Tuning a minibinder against antibiotic biosynthesis monooxygenase

A methionine on a β-strand marks this site on the target, antibiotic biosynthesis monooxygenase, with an arginine and a helix nearby. The binder is a helical protein of 77 residues. All structures and binding outcomes here are computed, and none comes from an assay.

Target sequence: MNKPTQTAKPYYRIDSFLVPVAARTEFLARVHETHAVLRQQDGFRQDFIVEQHLDEAKLTIVTVAEWDNEDVVANARKQVQVLHAKNNFDPQQFFARLGIKAEMGNYRPVAE

Starting binder: SISKEKLREAISYFEKYFEARKNGAEYKVYSEYFFNAVDILSGYSPSFFNAAWKYYMIDKDKIAKKFYNFAVKKLKQ

Predicted starting complex, target first:
């Protein structure tokens, strides 16, 4: 396993999900499965999966994946696609079925 | 840089994606067409993979159409 020596500014994938409480367990199972694949990829640094309960019906889940650079993220995404294809898993259909709203983004560190 | 031959190949993969979607193919089948096309377009920038990853999970037909139109426009240049 290659542990990164931090030699360049990292690249972040940060996703925010509005999740019905009834969907929490099923959604998190898929998140953990995906992040297990991410952790195996070259250039992966660390991840965080956090939640905030908004009310009795809904919660926010935020996932963070930290990478060496933008280029290594493309390969990691390919491996997630392989997992999804193997399982015949359509993430768009999954989000629609569970009533999940997602905002996904790629981020660079703030200078200064 | 991407050759015209590679651009035609990417366009062909997007066309296979749309046909597979129209015919009710399984995710396993049509997602491979989509990402094969995206892999080719990544020759311009890794930004294509990152955008595909974001939007394919939200609205796959919309992003496929946008990338298809981009490839067709580039082929004409």
């Amino acid at each position: 396993m290659n542990k990164p020596t931090q030699t360049a500014k990292p690249y972040y994938r940060i996703d925010s999900f509005l999740v019905p409480v009834a969907a929490r367990t099923e959604f998190l199972a898929r998140v953990h499965e995906t992040h297990a694949v991410l952790r195996q990829q070259d250039g992966f640094r660390q991840d965080f999966i956090v939640e905030q309960h908004l009310d009795e019906a809904k919660l926010t889940i935020v996932t963070v994946a930290e990478w060496d650079n933008e280029d290594v993220v493309a390969n990691a995404r390919k491996q997630v696609q392989v997992l999804h294809a193997k399982n015949n898993f359509d993430p768009q259909q999954f989000f629609a079925r569970l009533g999940i709203k997602a905002e996904m983004g790629n981020y660079r560190p703030v200078a200064e | 840089s991407i050759s015209k031959e590679k651009l035609r190949e990417a366009i062909s993969y997007f066309e296979k994606y749309f046909e597979a979607r129209k015919n009710g193919a399984e995710y396993k089948v049509y997602s491979e067409y989509f990402f094969n096309a995206v892999d080719i377009l990544s020759g311009y920038s890794p930004s294509f993979f990152n955008a595909a990853w974001k939007y394919y999970m939200i609205d796959k037909d919309k992003i496929a159409k946008k990338f298809y139109n981009f490839a067709v426009k580039k082929l004409k240049q």

That methionine is the target's Met104. Every replacement is made in the binder, and each mutant is compared with the running best, initially the starting design.

1. What does p.Tyr30Leu/p.Asp59Glu do, when Tyr30 hydrogen-bonds to target Asp90 and Asp59 grazes target Gln92? Prediction: the mutant ranks worse and is dropped. It cannot be placed confidently on the target. Leucine has no hydroxyl to offer Asp90, though either replacement could be responsible.

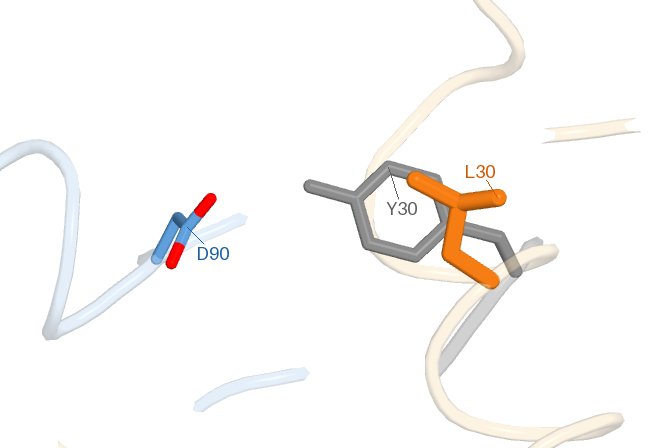
Replacement p.Tyr30Leu near target Asp90, with the old side chain gray, the new one orange and target residues blue. Each close-up shows one of several predicted models, with close polar atoms joined by dashes; a bond that most other predictions lack is treated as absent in the text.

2. Phe35 rests on target Gln81, while Phe49 lies against target Ala74, Arg77 and Lys78. How does p.Phe35Ser/p.Phe49Gln fare? Prediction: it scores about level and is not kept. Ser35 nearly loses Gln81, but Gln49 keeps the old neighbours and adds a hydrogen bond to Arg77. Gains and losses may cancel.

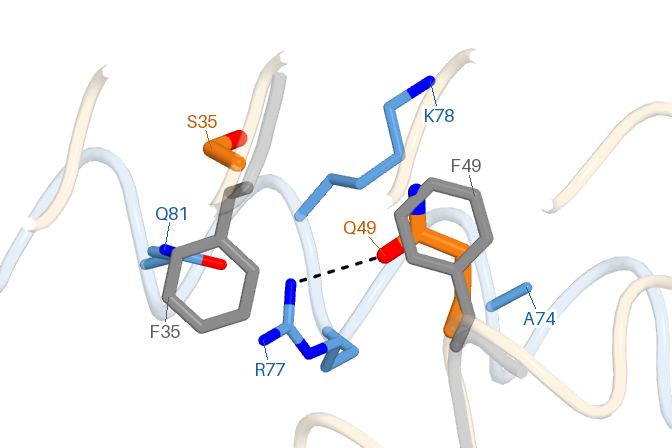
Replacements p.Phe35Ser/p.Phe49Gln with target Ala74, Arg77, Lys78 and Gln81.

3. Trp53 sits against target Arg13 and Arg77, and Lys54 touches target Met104 and hydrogen-bonds to its backbone. What follows from p.Trp53Leu/p.Lys54Trp? Prediction: the mutant scores below the running best and is discarded. Its binding position is uncertain. Moving the bulky ring along the helix may spoil the fit against the strand.

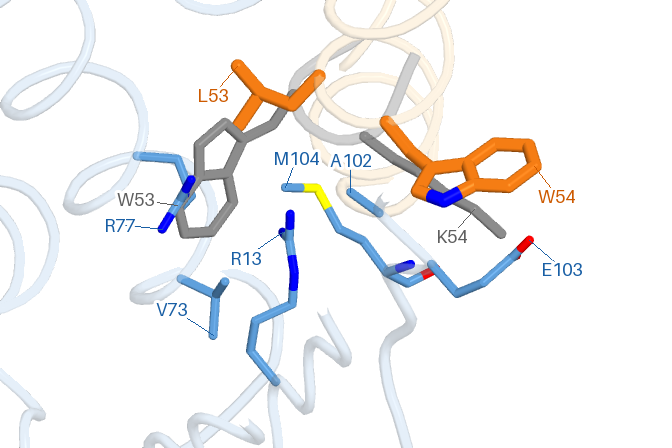
Replacements p.Trp53Leu/p.Lys54Trp near target Arg13, Arg77 and Met104.

4. What about p.Glu26Asp/p.Phe49Gln, with loop residue Glu26 brushing target Asn88 and Phe49 on target Ala74, Arg77 and Lys78? Prediction: the modelled interaction gets stronger, and this becomes the running best. Asp26 settles against Asn88, while Gln49 only skims Arg77. A polar amide may suit this charged surface, but the credit cannot be divided.

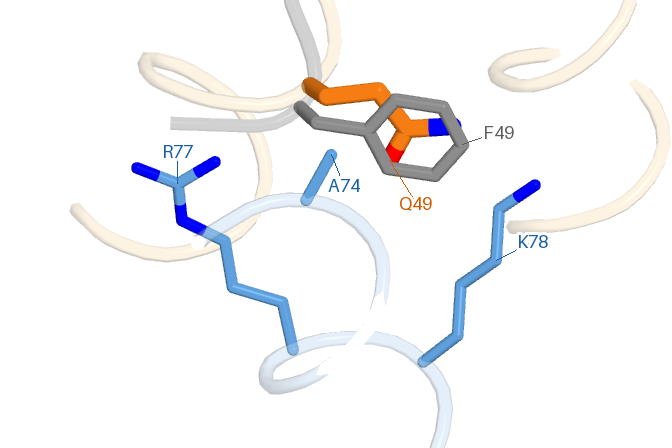
Replacement p.Phe49Gln beside target Ala74, Arg77 and Lys78.

5. Ile11 has no lasting target contact, whereas Lys60 forms a salt bridge with target Asp90 and hydrogen bonds with target Gln92. Where does p.Ile11Lys/p.Lys60Tyr rank? Prediction: far worse, so it is dropped. No reliable arrangement of the complex emerges. Tyrosine cannot supply the charge that pairs with Asp90, and a lysine at 11 might also unsettle the binder's fold.

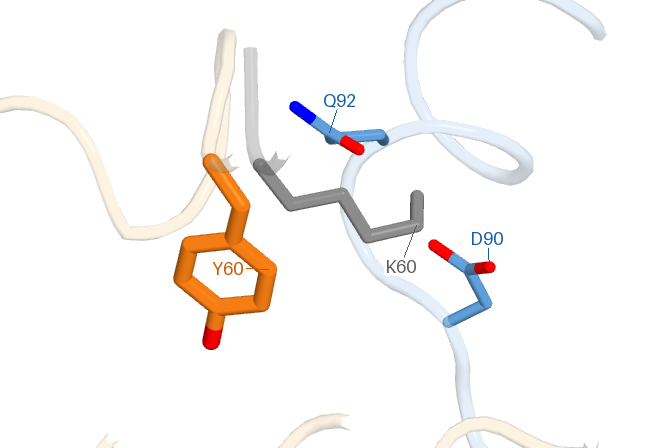
Replacement p.Lys60Tyr near target Asp90 and Gln92.

6. Lys28 leans on target Ala85, and Met57 covers target Pro91, Phe95 and Met104. What happens with p.Lys28Glu/p.Met57Gly? Prediction: the pair is predicted to weaken binding and is left behind. Both new residues make only glancing contacts, and Asp26 leaves target Asn88. Glycine probably leaves the hydrophobic patch bare and may loosen the helix, although the charge reversal could also matter.

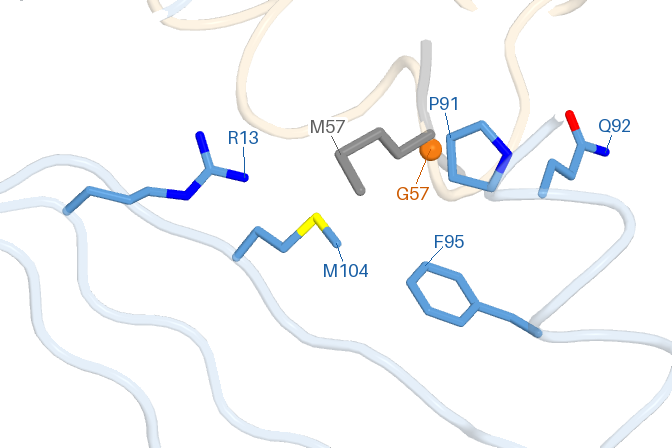
Replacement p.Met57Gly with target Pro91, Phe95 and Met104.

7. How does p.Gln49Leu/p.Lys54Arg compare, given that Gln49 skims target Arg77 and Lys54 rests on target Met104? Prediction: it scores far below the running best, which stands. Leu49 finds no steady partner, and Arg54 hydrogen-bonds to the Met104 backbone. These modest shifts do not explain so large a loss.

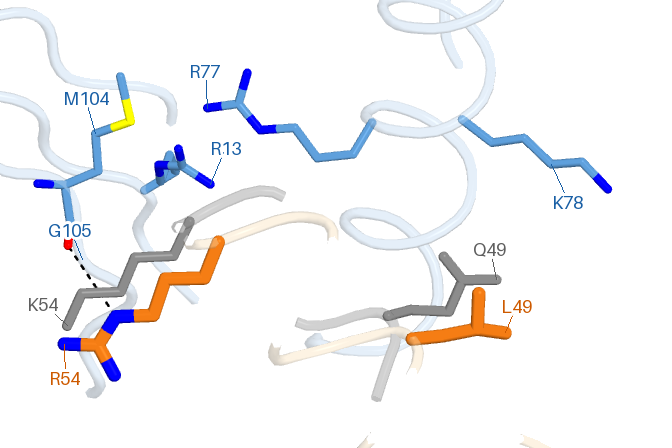
Replacements p.Gln49Leu/p.Lys54Arg near target Arg77, Lys78 and Met104.

8. Trp53 now touches target Arg77, and Met57 spans target Pro91, Phe95 and Met104. What comes of p.Trp53Phe/p.Met57Ser? Prediction: the mutant ranks better and takes over as the running best. Phe53 reaches target Arg13, Arg77, Met104, Gly105 and Asn106. Ser57 retains Pro91 and Phe95, while binder Lys54 lets go of Met104. Together, the smaller side chains may let the helix seat more comfortably against the strands.

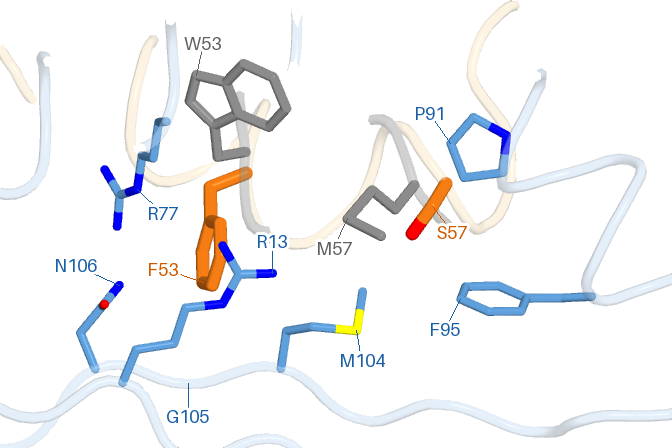
Replacements p.Trp53Phe/p.Met57Ser with target Arg13, Arg77, Pro91, Phe95 and Met104.

9. With Asp26 against target Asn88 and Phe53 spread over target Arg13, Arg77 and Met104 to Asn106, what does p.Asp26Glu/p.Phe53Thr do? Prediction: it scores above the running best and replaces it. The restored Glu26 only brushes Asn88, and Thr53 keeps just Arg13 and Met104. The contacts thin out, so they do not account for the gain.

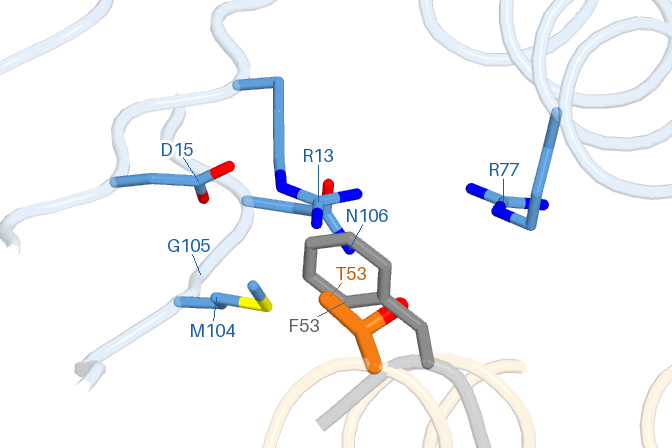
Replacement p.Phe53Thr with target Arg13, Arg77 and Met104 to Asn106.

10. Gln49 now lies against target Arg77, and Thr53 against target Arg13 and Met104. What is the effect of p.Gln49Phe/p.Thr53Phe? Prediction: the modelled interaction gets much weaker, and neither replacement stays. Phe49 meets target Ala74 and Lys78, while Phe53 leaves the strands for target Arg77, Lys78 and Gln81. The rings together seem to shift the binder toward the target's helix.

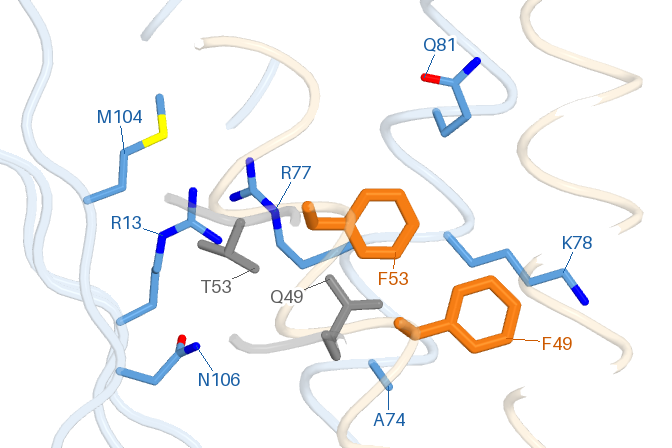
Replacements p.Gln49Phe/p.Thr53Phe near target Arg13, Arg77, Lys78, Gln81 and Met104.

11. Ala51 makes no regular target contact, and Thr53 touches target Arg13 and Met104. How does p.Ala51Leu/p.Thr53Phe score? Prediction: far below the running best, which is retained. Phe53 sits on target Arg13 and Arg77, and the salt bridge from binder Asp39 to target Lys78 disappears. Leu51 stays off the target, so any harm it does is probably indirect, through the packing of the binder's helices.

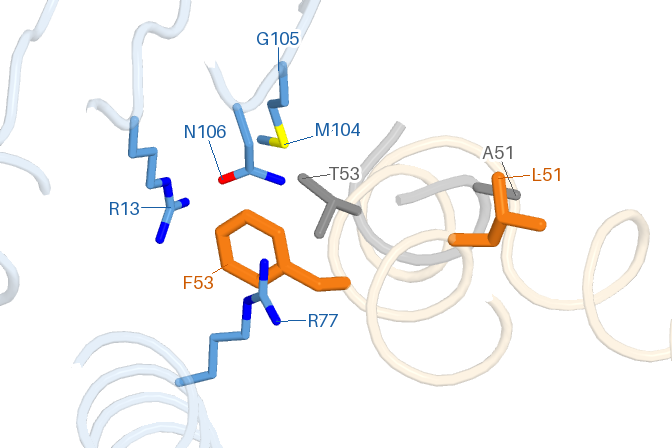
Replacements p.Ala51Leu/p.Thr53Phe, with target Arg13, Arg77 and Met104 drawn.

12. What of p.Tyr30Phe/p.Thr53Phe, where Tyr30 hydrogen-bonds to target Asp90 and Thr53 meets target Arg13 and Met104? Prediction: the ranking hardly moves, and the mutant is not adopted. Phe30 merely grazes Asp90, while Phe53 adds target Arg77 and Asn106. The tyrosine's hydroxyl appears dispensable here, unless the extra contacts compensate.

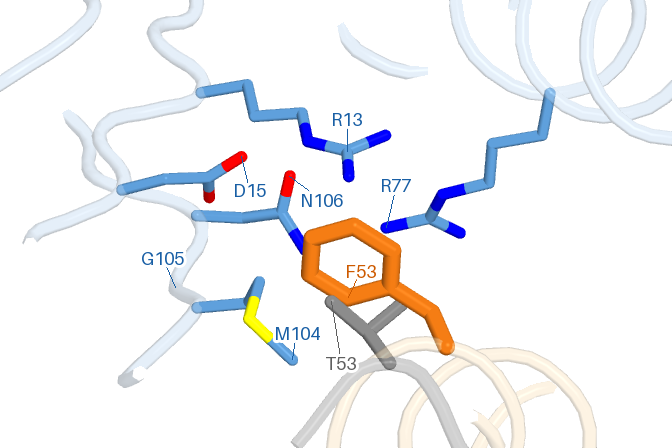
Replacement p.Thr53Phe beside target Arg13, Arg77, Met104 and Asn106.

13. Ile63 lies away from the target, while Thr53 rests on target Arg13 and Met104. Where does p.Thr53Phe/p.Ile63Leu land? Prediction: about even with the running best, which remains. Leu63 stays clear of the interface, and Phe53 adds target Arg77, Gly105 and Asn106. Phenylalanine thus seems about as acceptable as threonine, which points to the partner replacements in mutants 10 and 11 as the likelier trouble.

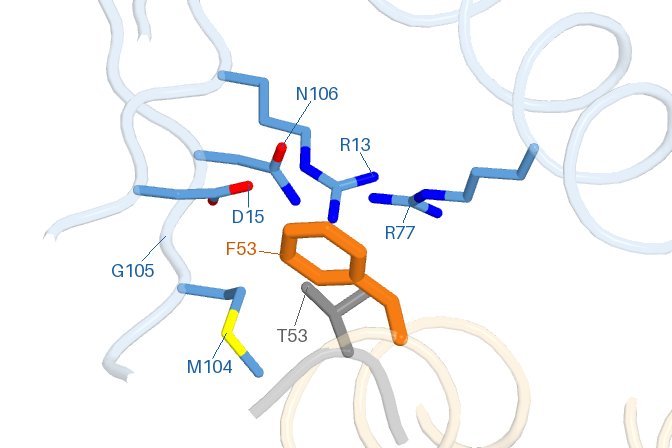
Replacement p.Thr53Phe with target Arg13, Arg77 and Met104 to Asn106.

14. Glu26 brushes target Asn88, and Lys28 leans on target Ala85. What does p.Glu26Leu/p.Lys28Val bring? Prediction: it is predicted to weaken binding sharply and is discarded. The binder has no dependable placement. Hydrophobic side chains may suit this edge poorly, or they may distort the binder around its neighbouring Tyr27.

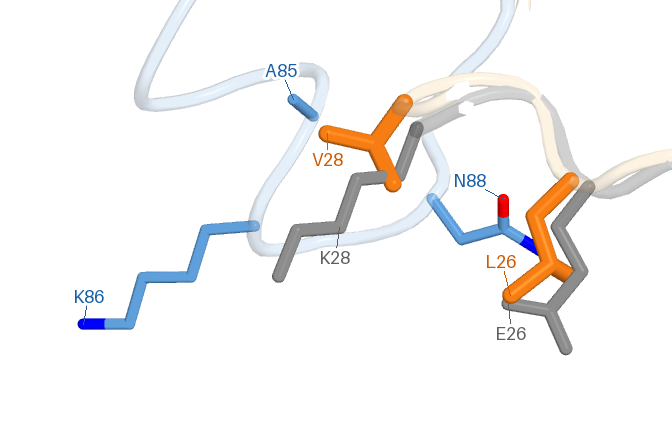
Replacements p.Glu26Leu/p.Lys28Val, overlaid on the earlier design's pose, near target Ala85, Lys86 and Asn88.

15. With Lys28 on target Ala85 and Tyr56 on target Pro91, how does p.Lys28Arg/p.Tyr56Glu rank? Prediction: much the same, so it is not carried forward. Arg28 keeps Ala85 and adds a backbone hydrogen bond with target Asn88, and Glu56 forms a salt bridge with target Arg77. Lost contacts, including binder Ser57 on target Phe95, may offset these additions.

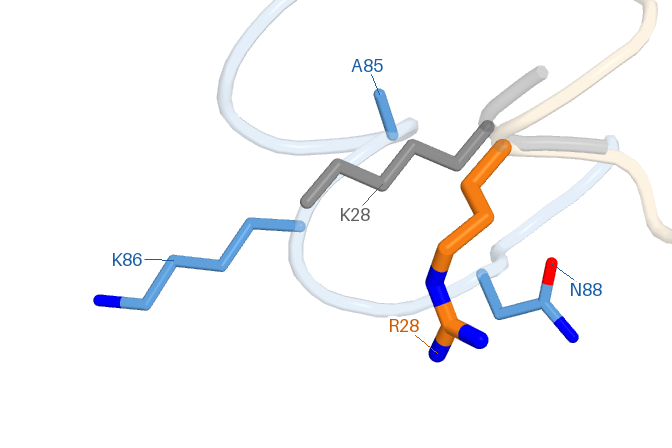
Replacement p.Lys28Arg beside target Ala85, Lys86 and Asn88.

16. Tyr30 hydrogen-bonds to target Asp90, and Tyr56 lies on target Pro91. What results from p.Tyr30Arg/p.Tyr56Leu? Prediction: the mutant ranks far worse and is set aside. Arg30 gains a salt bridge with Asp90, but Leu56 makes only faint contacts, and the binder loses packing on target Arg77 and Met104 and its salt bridge with target Lys78. The new ion pair apparently cannot make up for these losses.

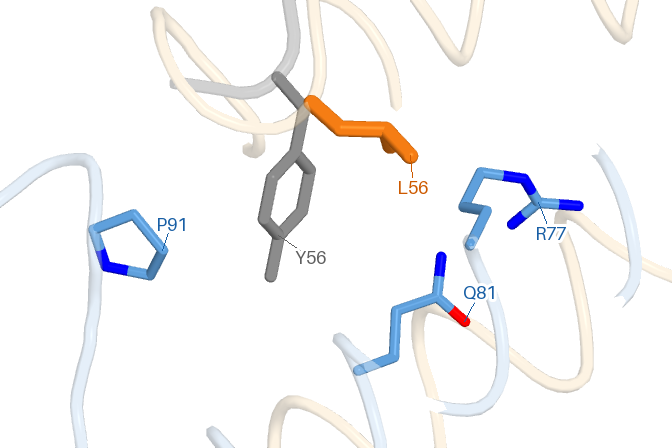
Replacement p.Tyr56Leu near target Arg77, Gln81 and Pro91.

17. Thr53 meets target Arg13 and Met104, and Ser57 meets target Pro91 and Phe95. What happens with p.Thr53Val/p.Ser57Trp? Prediction: the modelled interaction gets far weaker, and the running best holds. Trp57 adds target His84 and Met104, but Val53 leaves the strands for target Arg77. The large ring may prop the helix away, though valine's share is unknown.

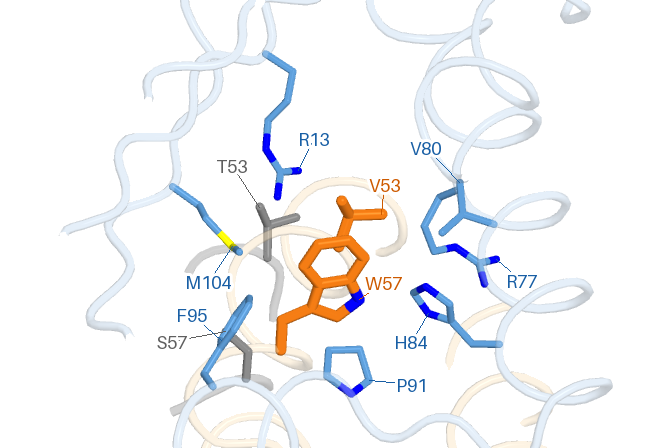
Replacements p.Thr53Val/p.Ser57Trp with target Arg13, Arg77, His84, Pro91, Phe95 and Met104.

The overall best is mutant 9, which differs from the start by p.Phe49Gln/p.Trp53Thr/p.Met57Ser. It ranks far better than the starting design, and its interface is predicted with confidence.

Final binder: SISKEKLREAISYFEKYFEARKNGAEYKVYSEYFFNAVDILSGYSPSFQNAATKYYSIDKDKIAKKFYNFAVKKLKQ

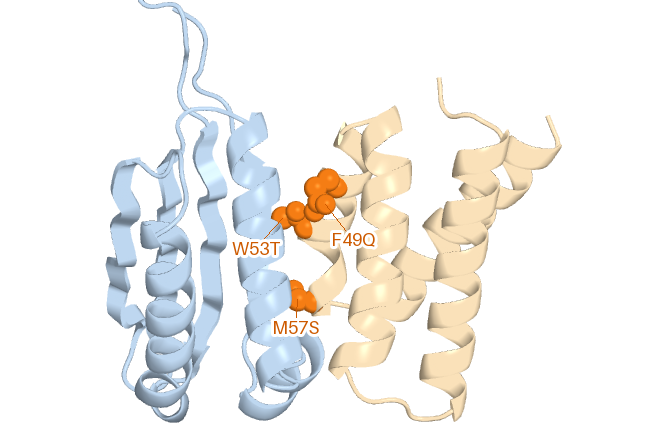
The final complex, with the target pale blue, the binder pale orange and side chains that differ from the start as orange spheres.

What does this target want? The predictions favor a binder that holds the stretch from target His84 to Gln92. Binder Tyr27, never varied, lies across much of it, while a lysine at 60 and an aromatic residue at 30 face target Asp90. Binder position 28 does best with lysine or arginine by target Ala85, and 26 with an acidic residue. Binder Phe35 and Asp39 meet target Gln81 and Lys78.

Along the binder's third helix, the predictions favor glutamine at 49 by target Arg77, threonine or phenylalanine at 53 against target Arg13 and Met104, and serine at 57 on target Pro91 and Phe95. They argue against hydrophobic residues at binder positions 26, 28 and 49, extra bulk at 51 or 54, glycine or tryptophan at 57, and losing the charge at 60. Because replacements come in pairs, each preference is an inference, and more contacts alone do not ensure stronger predicted binding.